Side-chain changes in a nanobody against Trichinella glutaredoxin-C8

The target was glutaredoxin-C8 from the parasitic nematode Trichinella, and the sequence used may represent one domain of it. The nanobody's site spanned helices, adjoining loops and a strand near the C-terminus, a surface that mixes aromatic side chains with polar and charged ones.

Target sequence: MSEMARQFILETVQKYPVAVFSKLTCPYCTRVKEMFNFYELPKEKYTIVELDGRPDEELLKEVFQNITGARTVPRIFINGKCIGGCDNMTKLHQSGELGRMLEELGLLTCYFAISFNFTN

Starting nanobody sequence: QLQLVETGGGLVKPGGSLRLSCVVSGFRISVFWFAWVRQAPGKELEWVSTIDVLSGETYYEDSVRGRFTISTDNAKNTLYLQMSSLKPEDTAVYYCAKVIRRGNRLLLASGPWGQGTQVTVSS

Here is the predicted structure of the unmutated complex.
Amino acid sequence: MSEMARQFILETVQKYPVAVFSKLTCPYCTRVKEMFNFYELPKEKYTIVELDGRPDEELLKEVFQNITGARTVPRIFINGKCIGGCDNMTKLHQSGELGRMLEELGLLTCYFAISFNFTN
Amino acid sequence: QLQLVETGGGLVKPGGSLRLSCVVSGFRISVFWFAWVRQAPGKELEWVSTIDVLSGETYYEDSVRGRFTISTDNAKNTLYLQMSSLKPEDTAVYYCAKVIRRGNRLLLASGPWGQGTQVTVSS
């Protein structure tokens, strides 16, 4: 696999607390982008890398397979760590764990807590 | 851009019913969390009800449980609050709001807000 492709991925996920590798033609990628847009992350903390038409697309996917165990998009990184794809993110979103992770990173700057109790 | 437009408020006698609507634009509601909140004159903002639109799970503040029903029409990108057995203490401006779940708490977006819809329950 190309060392340049690996270096690009590692630099991207280290520079941005939230990084999504995506294709515009992928419905799961669209859902992931919509979900992150819902959280209103600061633009300097969040990046989307679209693979569509890149000459290095297959090299990037080989690196994904090597470092995350899957070559598919979306590939989602938070704080330099791969959380998986759309299904993984959806579970974290639904449970409140994604909100907790983003808040701990200081990425939820436009929100305030209200009193509420999820007791059944 | 997220926009929220509330309608359906009005003046109603105790025991009456109203249905509030919230038309959402800028996002599809089908995979997100939304809430109804209210503010009576001189009071703090009070949470009323929440829906997890994807799962259909709903949650209610104790004083409205059994009287209010939150629902959605995903095709119209609209939330509803069906209010029944209305009481004078339900008098408030009602807002729909984007919320994010953080563990066992809700985080309410600081904006944007709609104008709200006034509900007045009075003899």
């Amino acid at each position: 696999m190309s060392e340049m492709a690996r270096q690009f991925i590692l630099e991207t996920v280290q520079k941005y607390p939230v990084a999504v590798f995506s294709k515009l033609t992928c419905p799961y990628c669209t859902r992931v982008k919509e979900m992150f847009n819902f959280y209103e992350l600061p633009k300097e903390k969040y990046t989307i890398v679209e693979l569509d038409g890149r000459p290095d697309e297959e090299l990037l996917k080989e690196v994904f397979q090597n470092i995350t165990g899957a070559r598919t998009v979306p590939r989602i990184f938070i704080n330099g760590k791969c959380i998986g794809g759309c299904d993984n993110m959806t579970k974290l979103h639904q449970s409140g764990e994604l909100g907790r992770m983003l808040e701990e990173l200081g990425l939820l700057t436009c929100y305030f807590a209200i009193s509420f109790n999820f007791t059944n | 851009q997220l926009q929220l437009v509330e309608t359906g408020g009005g003046l109603v006698k105790p025991g009456g019913s109203l249905r509030l609507s919230c038309v959402v634009s800028g996002f599809r509601i089908s995979v997100f969390w939304f809430a109804w909140v209210r503010q009576a004159p001189g009071k703090e903002l009070e949470w009323v009800s929440t829906i997890d639109v994807l799962s259909g799970e709903t949650y209610y503040e104790d004083s409205v449980r059994g009287r209010f029903t939150i629902s959605t029409d995903n095709a119209k990108n609209t939330l509803y609050l069906q209010m029944s057995s209305l009481k004078p203490e339900d008098t408030a401006v009602y807002y729909c709001a984007k919320v994010i779940r953080r563990g066992n708490r809700l985080l309410l977006a600081s904006g944007p807000w709609g104008q709200g819809t006034q509900v007045t329950v009075s003899s």

All structures and outcomes described here are computed predictions, untested by experiment. Residues are numbered sequentially along each chain, without an antibody numbering scheme.

In the starting model, the nanobody's CDR1 lay against target Phe38 and His93, CDR2 reached target Gln94 and Phe118, and CDR3 ran alongside the target's C-terminal segment, pairing backbone with backbone. Each round was compared with the parent sequence, meaning the best design up to that point.

Round 1 combined Arg28→Thr, Ser30→Arg, Leu54→Tyr and Arg105→Phe, and gave a predicted gain. Binder Arg28 had only grazed target Glu34, whereas Thr28 made a backbone hydrogen bond to it. Binder Phe105 settled against target Ser115, where the arginine had brushed target Phe116 and Phe118. Binder position 54 stayed on target Gln94, and position 30 had no lasting contact in either form. No single mutation could be credited, and all four entered the parent sequence.

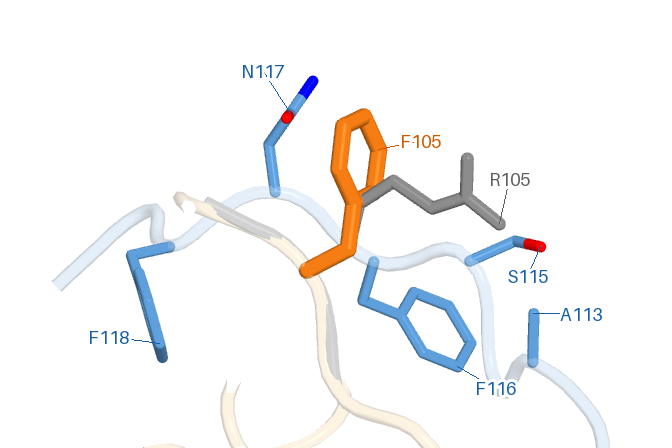
Arg105→Phe, with the old side chain in gray, the new one in orange, and target residues including Ser115, Phe116 and Phe118 in blue. Only one of the repeated predictions is pictured each time, with dashes for its possible hydrogen bonds; the description keeps to bonds found in a majority of the models.

Round 2 paired Lys98→Asp with Phe105→Lys and scored far below the parent sequence. Binder Lys98 had formed a salt bridge with target Glu40 and a hydrogen bond to the backbone of target Phe38. The variant could not be placed reliably on the target, so its contacts were unknown. An aspartate facing a glutamate would be expected to repel it, a plausible cause, although the mutation at 105 may have contributed.

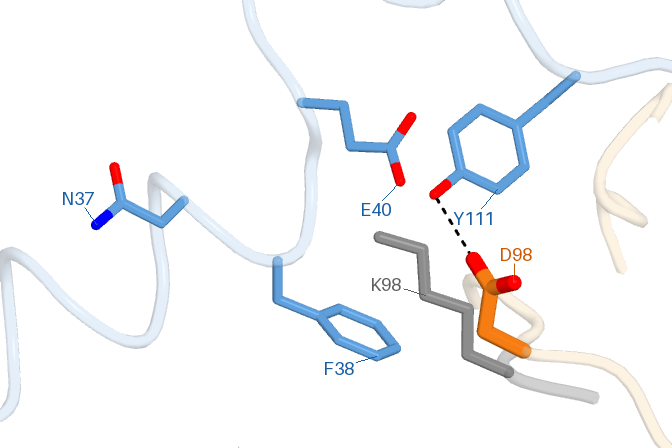
Lys98→Asp, shown with target Asn37, Phe38, Glu40 and Tyr111.

In round 3, Phe105→Arg left predicted binding essentially unchanged. The ring's contact with target Ser115 gave way to glancing contacts with target Ala113 and Ile114. Since this reversed one mutation from round 1 at no evident cost, Phe105 was unlikely to explain that gain alone. The parent sequence kept the phenylalanine.

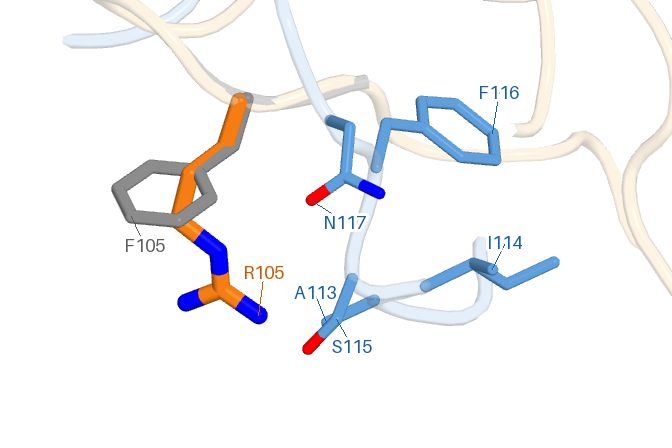
Phe105→Arg beside the target segment from Ala113 to Asn117.

Round 4 tried Lys98→Arg, which came out level with the parent sequence and was not kept. Arginine preserved the salt bridge to target Glu40 and the hydrogen bond to the target Phe38 backbone, though it no longer leaned on target Tyr111. Either long, positive side chain seemed able to serve in this setting.

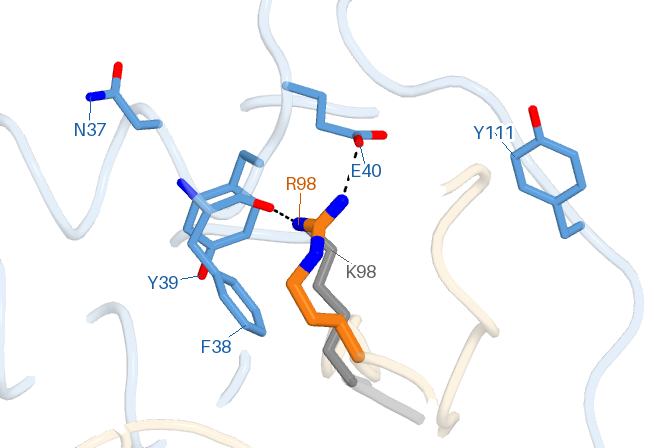
Lys98→Arg near target Phe38, Glu40 and Tyr111.

Round 5 introduced Phe32→Tyr, Phe34→Ser, Tyr59→Ala and Gly111→Asp, with no clear predicted change. Binder Phe32 had touched target Glu34, Met35, Phe38 and His93, while Tyr32 retained only Phe38. Binder Ala59 still met target Phe118, and binder positions 34 and 111 lost contacts that had been marginal. Elsewhere, binder Thr50 reached target Phe118, and binder Tyr54 reached target Arg31 and Thr90. Gains may have offset losses, and the set was left behind.

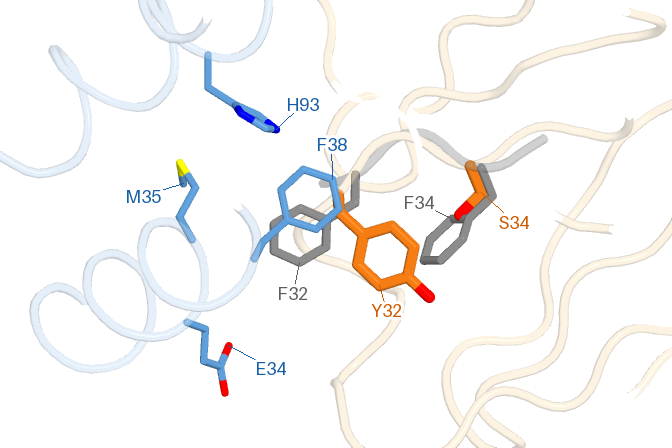
Phe32→Tyr and Phe34→Ser with target Glu34, Met35, Phe38 and His93.

Leu108→Val, in round 6, scored about the same as the parent sequence and was not adopted. Like leucine, valine rested on target Phe112 and Ile114 and made a main-chain hydrogen bond with Phe112. A smaller aliphatic group was apparently enough to cover this hydrophobic patch.

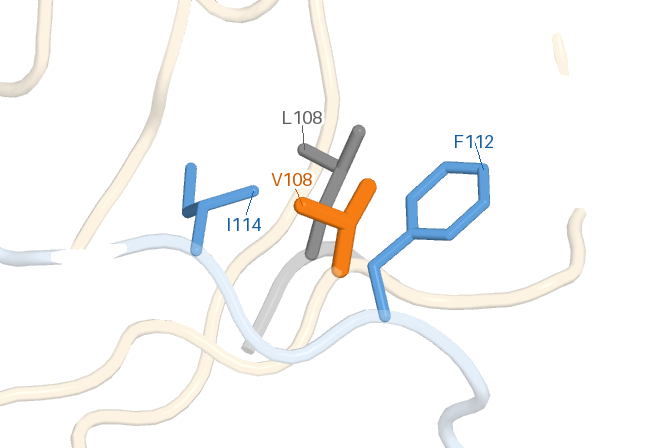
Leu108→Val next to target Phe112 and Ile114.

Round 7 made Trp33→Tyr, and the prediction showed neither gain nor loss. The tryptophan had only skimmed target Phe38, His93 and Gln94, while the tyrosine formed a hydrogen bond to the Gln94 backbone. A new hydrogen bond often brings little net benefit, because both partners must give up water to form it. Trp33 stayed in the binder.

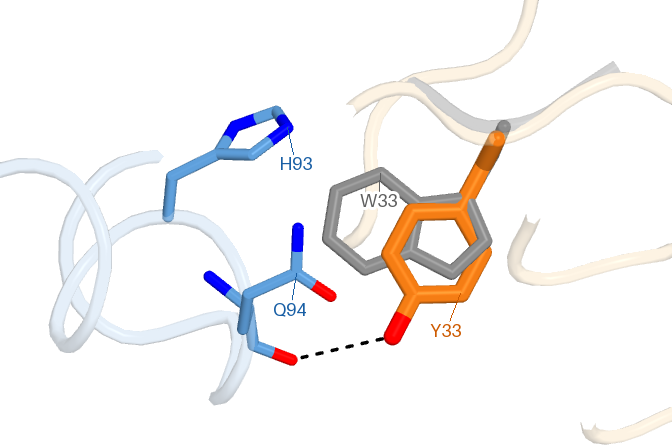
Trp33→Tyr with target His93 and Gln94.

With Ser110→Arg in round 8, predicted binding was improved. Both residues paired their backbone with that of target Cys110. Serine had made a further hydrogen bond to that backbone and touched target Phe112, whereas arginine lay across target Cys110, Tyr111 and Phe112. Its long side chain may have helped by covering more of this aromatic surface, as no salt bridge appeared. The mutation was carried forward, although binder Thr28 lost its bond to target Glu34.

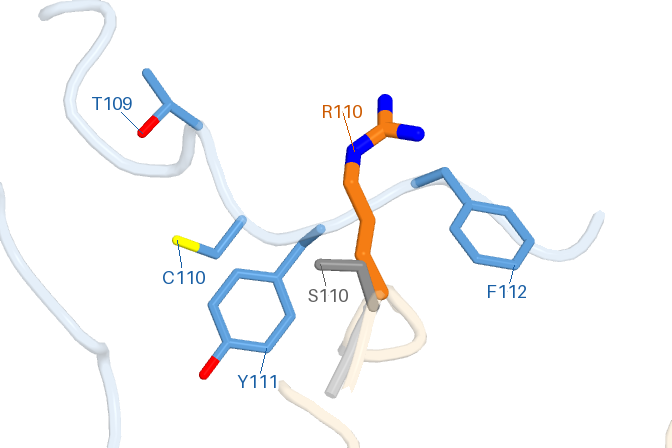
Ser110→Arg alongside target Thr109, Cys110, Tyr111 and Phe112.

Round 9 brought Lys98→Arg and Phe105→Arg together and came out behind in the prediction. Binder Arg98 kept the lysine's polar bonds but lost its packing against target Tyr111. Binder Arg105 made only faint contacts, where the phenylalanine had by now been resting on target Phe116 and Asn117. Each mutation had been neutral alone in an earlier parent sequence, so small packing losses may have added up, or Arg110 may have altered what the loop tolerated. The pair was dropped.

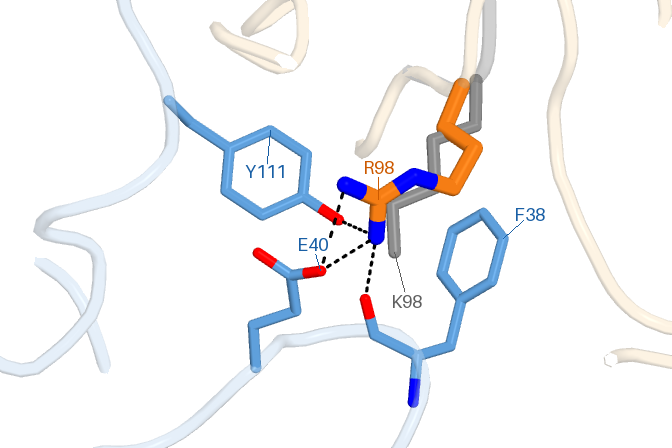
Lys98→Arg with target Phe38, Glu40 and Tyr111.

Round 10 tested Phe27→Trp with Gly103→Gln, and predicted binding was about unchanged. Binder Trp27 kept contact with target Asn37 but lost target Phe38. Binder Gln103 preserved the main-chain bond to target Gly96 and added contact with target Arg100. A salt bridge also appeared between binder Arg30 and target Glu34, while binder Phe32 drew away from target Glu34 and Met35. This looked like an even trade, and neither mutation was retained.

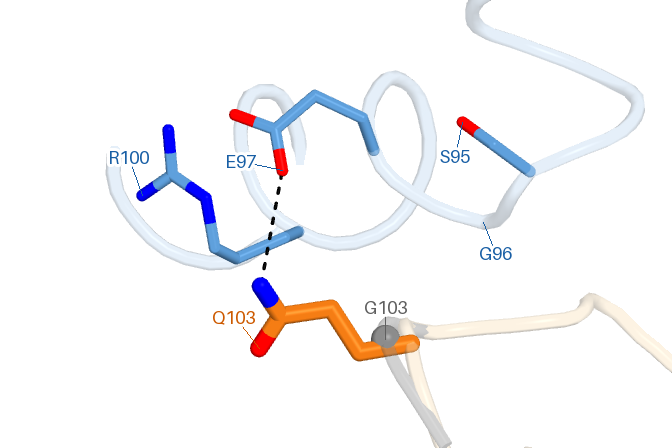
Gly103→Gln near target Ser95, Gly96, Glu97 and Arg100.

In round 11, Tyr59→Gln scored on a par with the parent sequence, which stayed as it was. Glutamine maintained the contact with target Phe118 and also reached target Phe116. Together with the alanine in round 5, this suggested that binder position 59 did not need an aromatic ring.

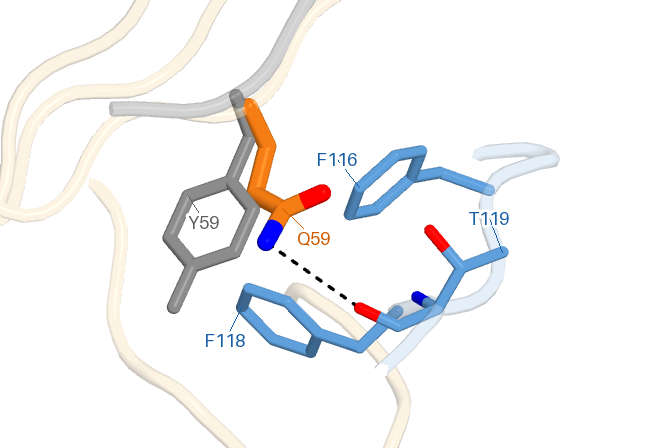
Tyr59→Gln beside target Phe116, Phe118 and Thr119.

Round 12 made Ile100→Phe and produced a large predicted loss. Both side chains sat against target Phe38, Tyr39 and Tyr111, so the contacts alone did not explain it. One reasonable inference is that this aromatic cluster accommodated a compact, branched side chain much better than a larger, rigid ring. The binder kept Ile100.

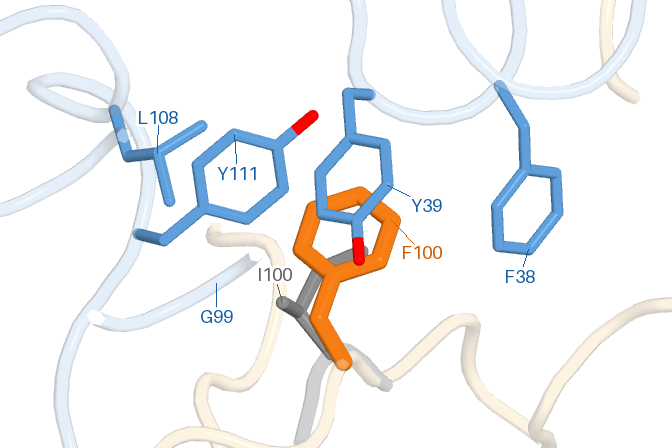
Ile100→Phe among target Phe38, Tyr39, Leu108 and Tyr111.

Asp52→Thr, in round 13, came out ahead in the prediction. The aspartate had made only slight contact with target Gln94, whereas threonine packed against target Phe118. Binder Tyr59 also gained target Phe116, and binder Phe27 gained target Glu34. A charged carboxylate is costly to shield from water, so a neutral side chain with a methyl group probably suited this partly aromatic surface better. Thr52 joined the parent sequence.

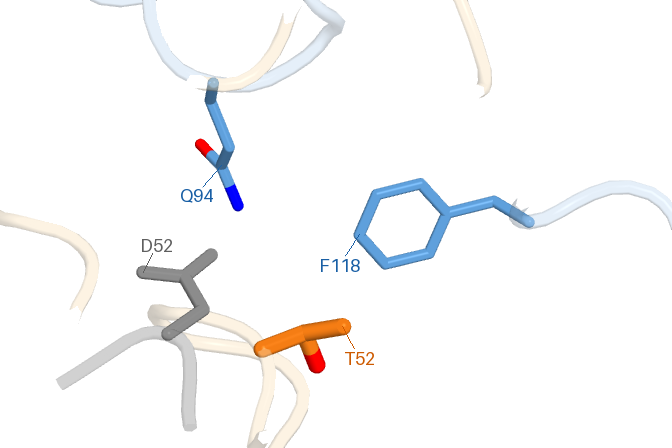
Asp52→Thr with target Gln94 and Phe118.

Round 14 applied Tyr54→Leu and Arg110→Ser, both returns to starting residues, and scored above the parent sequence. Leucine lay on target Gln94 as tyrosine had. Serine lost the main-chain bond to target Cys110 and kept only light contact nearby. In CDR1, binder Arg30 gained a salt bridge to target Glu34 and binder Val31 moved against that glutamate, while binder Phe27 and Phe32 left it. The contacts at the mutated positions did not explain the gain, and neither mutation was isolated here. Both were carried forward, suggesting that the benefit of Arg110 either depended on its background or was outweighed.

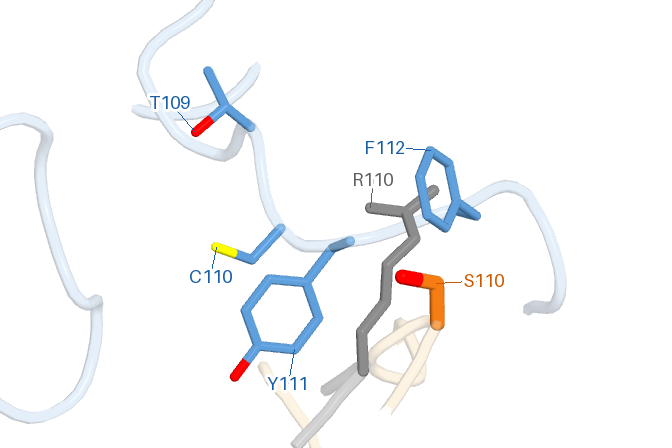
Arg110→Ser alongside the target segment from Thr109 to Phe112.

Round 15 combined Thr52→Ser, Leu54→Lys, Arg102→Phe and Phe105→Tyr, and predicted binding was sharply reduced. Binder Phe102 still touched target Arg100 and Glu103 but could not replace the arginine's salt bridge to Glu103. Binder Ser52 lost the hydrogen bond that Thr52 was by then making to target Gln94. Binder Lys54 remained on that glutamine, and binder Tyr105 kept target Asn117 but lost target Phe116. The missing polar bonds were plausible causes, though the loss could not be assigned to one mutation. All four were discarded.

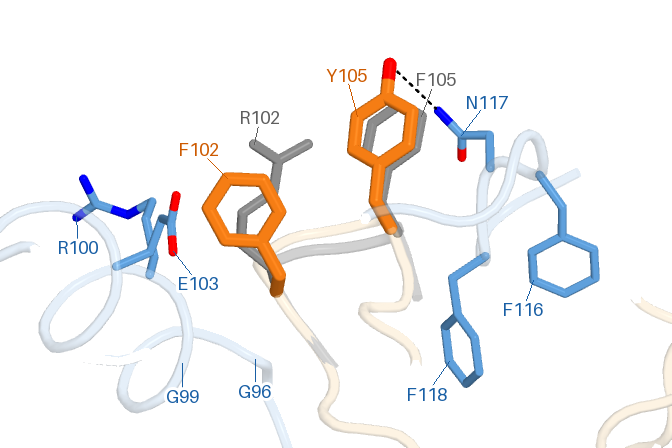
Arg102→Phe and Phe105→Tyr with target residues including Arg100, Glu103, Phe116 and Asn117.

In round 16, Arg101→Lys fell far behind in the prediction and was not kept. Lysine lay against target Ser95, Gly96 and Phe118 just as arginine had, but the hydrogen bonds to the backbone of target Gln94 and Ser95 disappeared. Binder Thr52 also lost its bond to target Gln94. With the charge unchanged, the likely difference was geometry, since arginine's flat guanidinium group can span neighboring carbonyls more readily than lysine's single amino group.

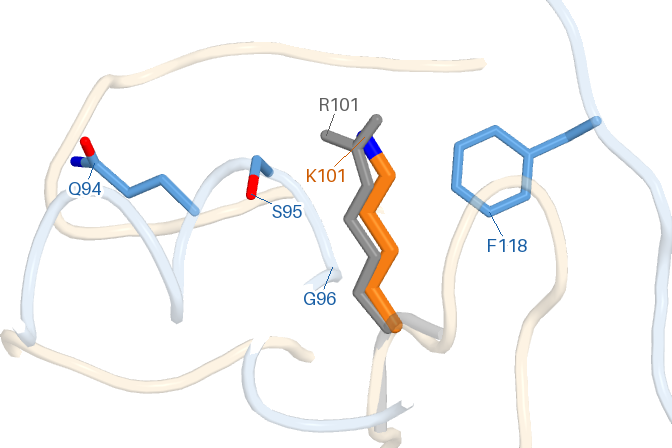
Arg101→Lys near target Gln94, Ser95, Gly96 and Phe118.

The best design overall was the one from round 14, which scored far above the start in predicted binding. It differed from the start by Arg28→Thr, Ser30→Arg, Asp52→Thr and Arg105→Phe.

Final nanobody sequence: QLQLVETGGGLVKPGGSLRLSCVVSGFTIRVFWFAWVRQAPGKELEWVSTITVLSGETYYEDSVRGRFTISTDNAKNTLYLQMSSLKPEDTAVYYCAKVIRRGNFLLLASGPWGQGTQVTVSS

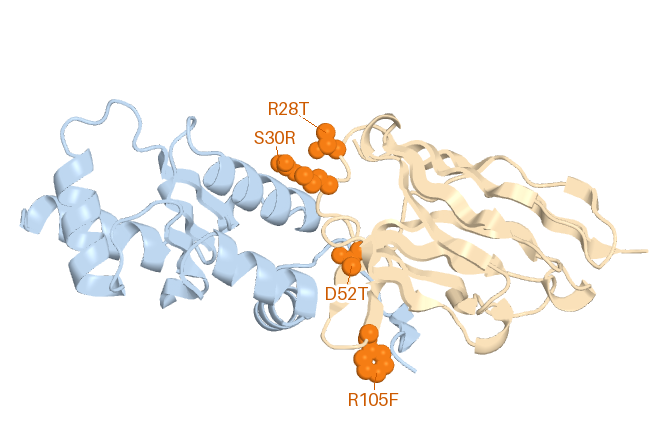
The final complex, with the target in pale blue, the binder in pale orange and the side chains that differ from the start as orange spheres.

Taken together, the predictions favored an interface carried mainly by CDR3. The clearest preferences were for isoleucine at binder position 100, against target Phe38, Tyr39 and Tyr111, and arginine at 101, bonded to the backbone of target Gln94 and Ser95. Less directly, rounds with several mutations supported a positive side chain at binder position 98, facing target Glu40, and arginine at 102, facing target Glu103. In the final model, binder residues 104, 106 and 108 paired their backbones with the target's C-terminal segment, whose hydrophobic side chains were covered by CDR3 leucines and framework Val37, Leu45 and Trp47. In CDR2, neutral threonine was preferred to aspartate at position 52.

Binder positions 33, 59, 105 and 108 tolerated the single mutations tried. The predictions argued against phenylalanine at 100, lysine at 101 and combinations that removed the positive charge at 98 or 102. They also warned against assuming that individually neutral mutations, such as arginine at 98 and 105, would remain neutral together in a new parent sequence.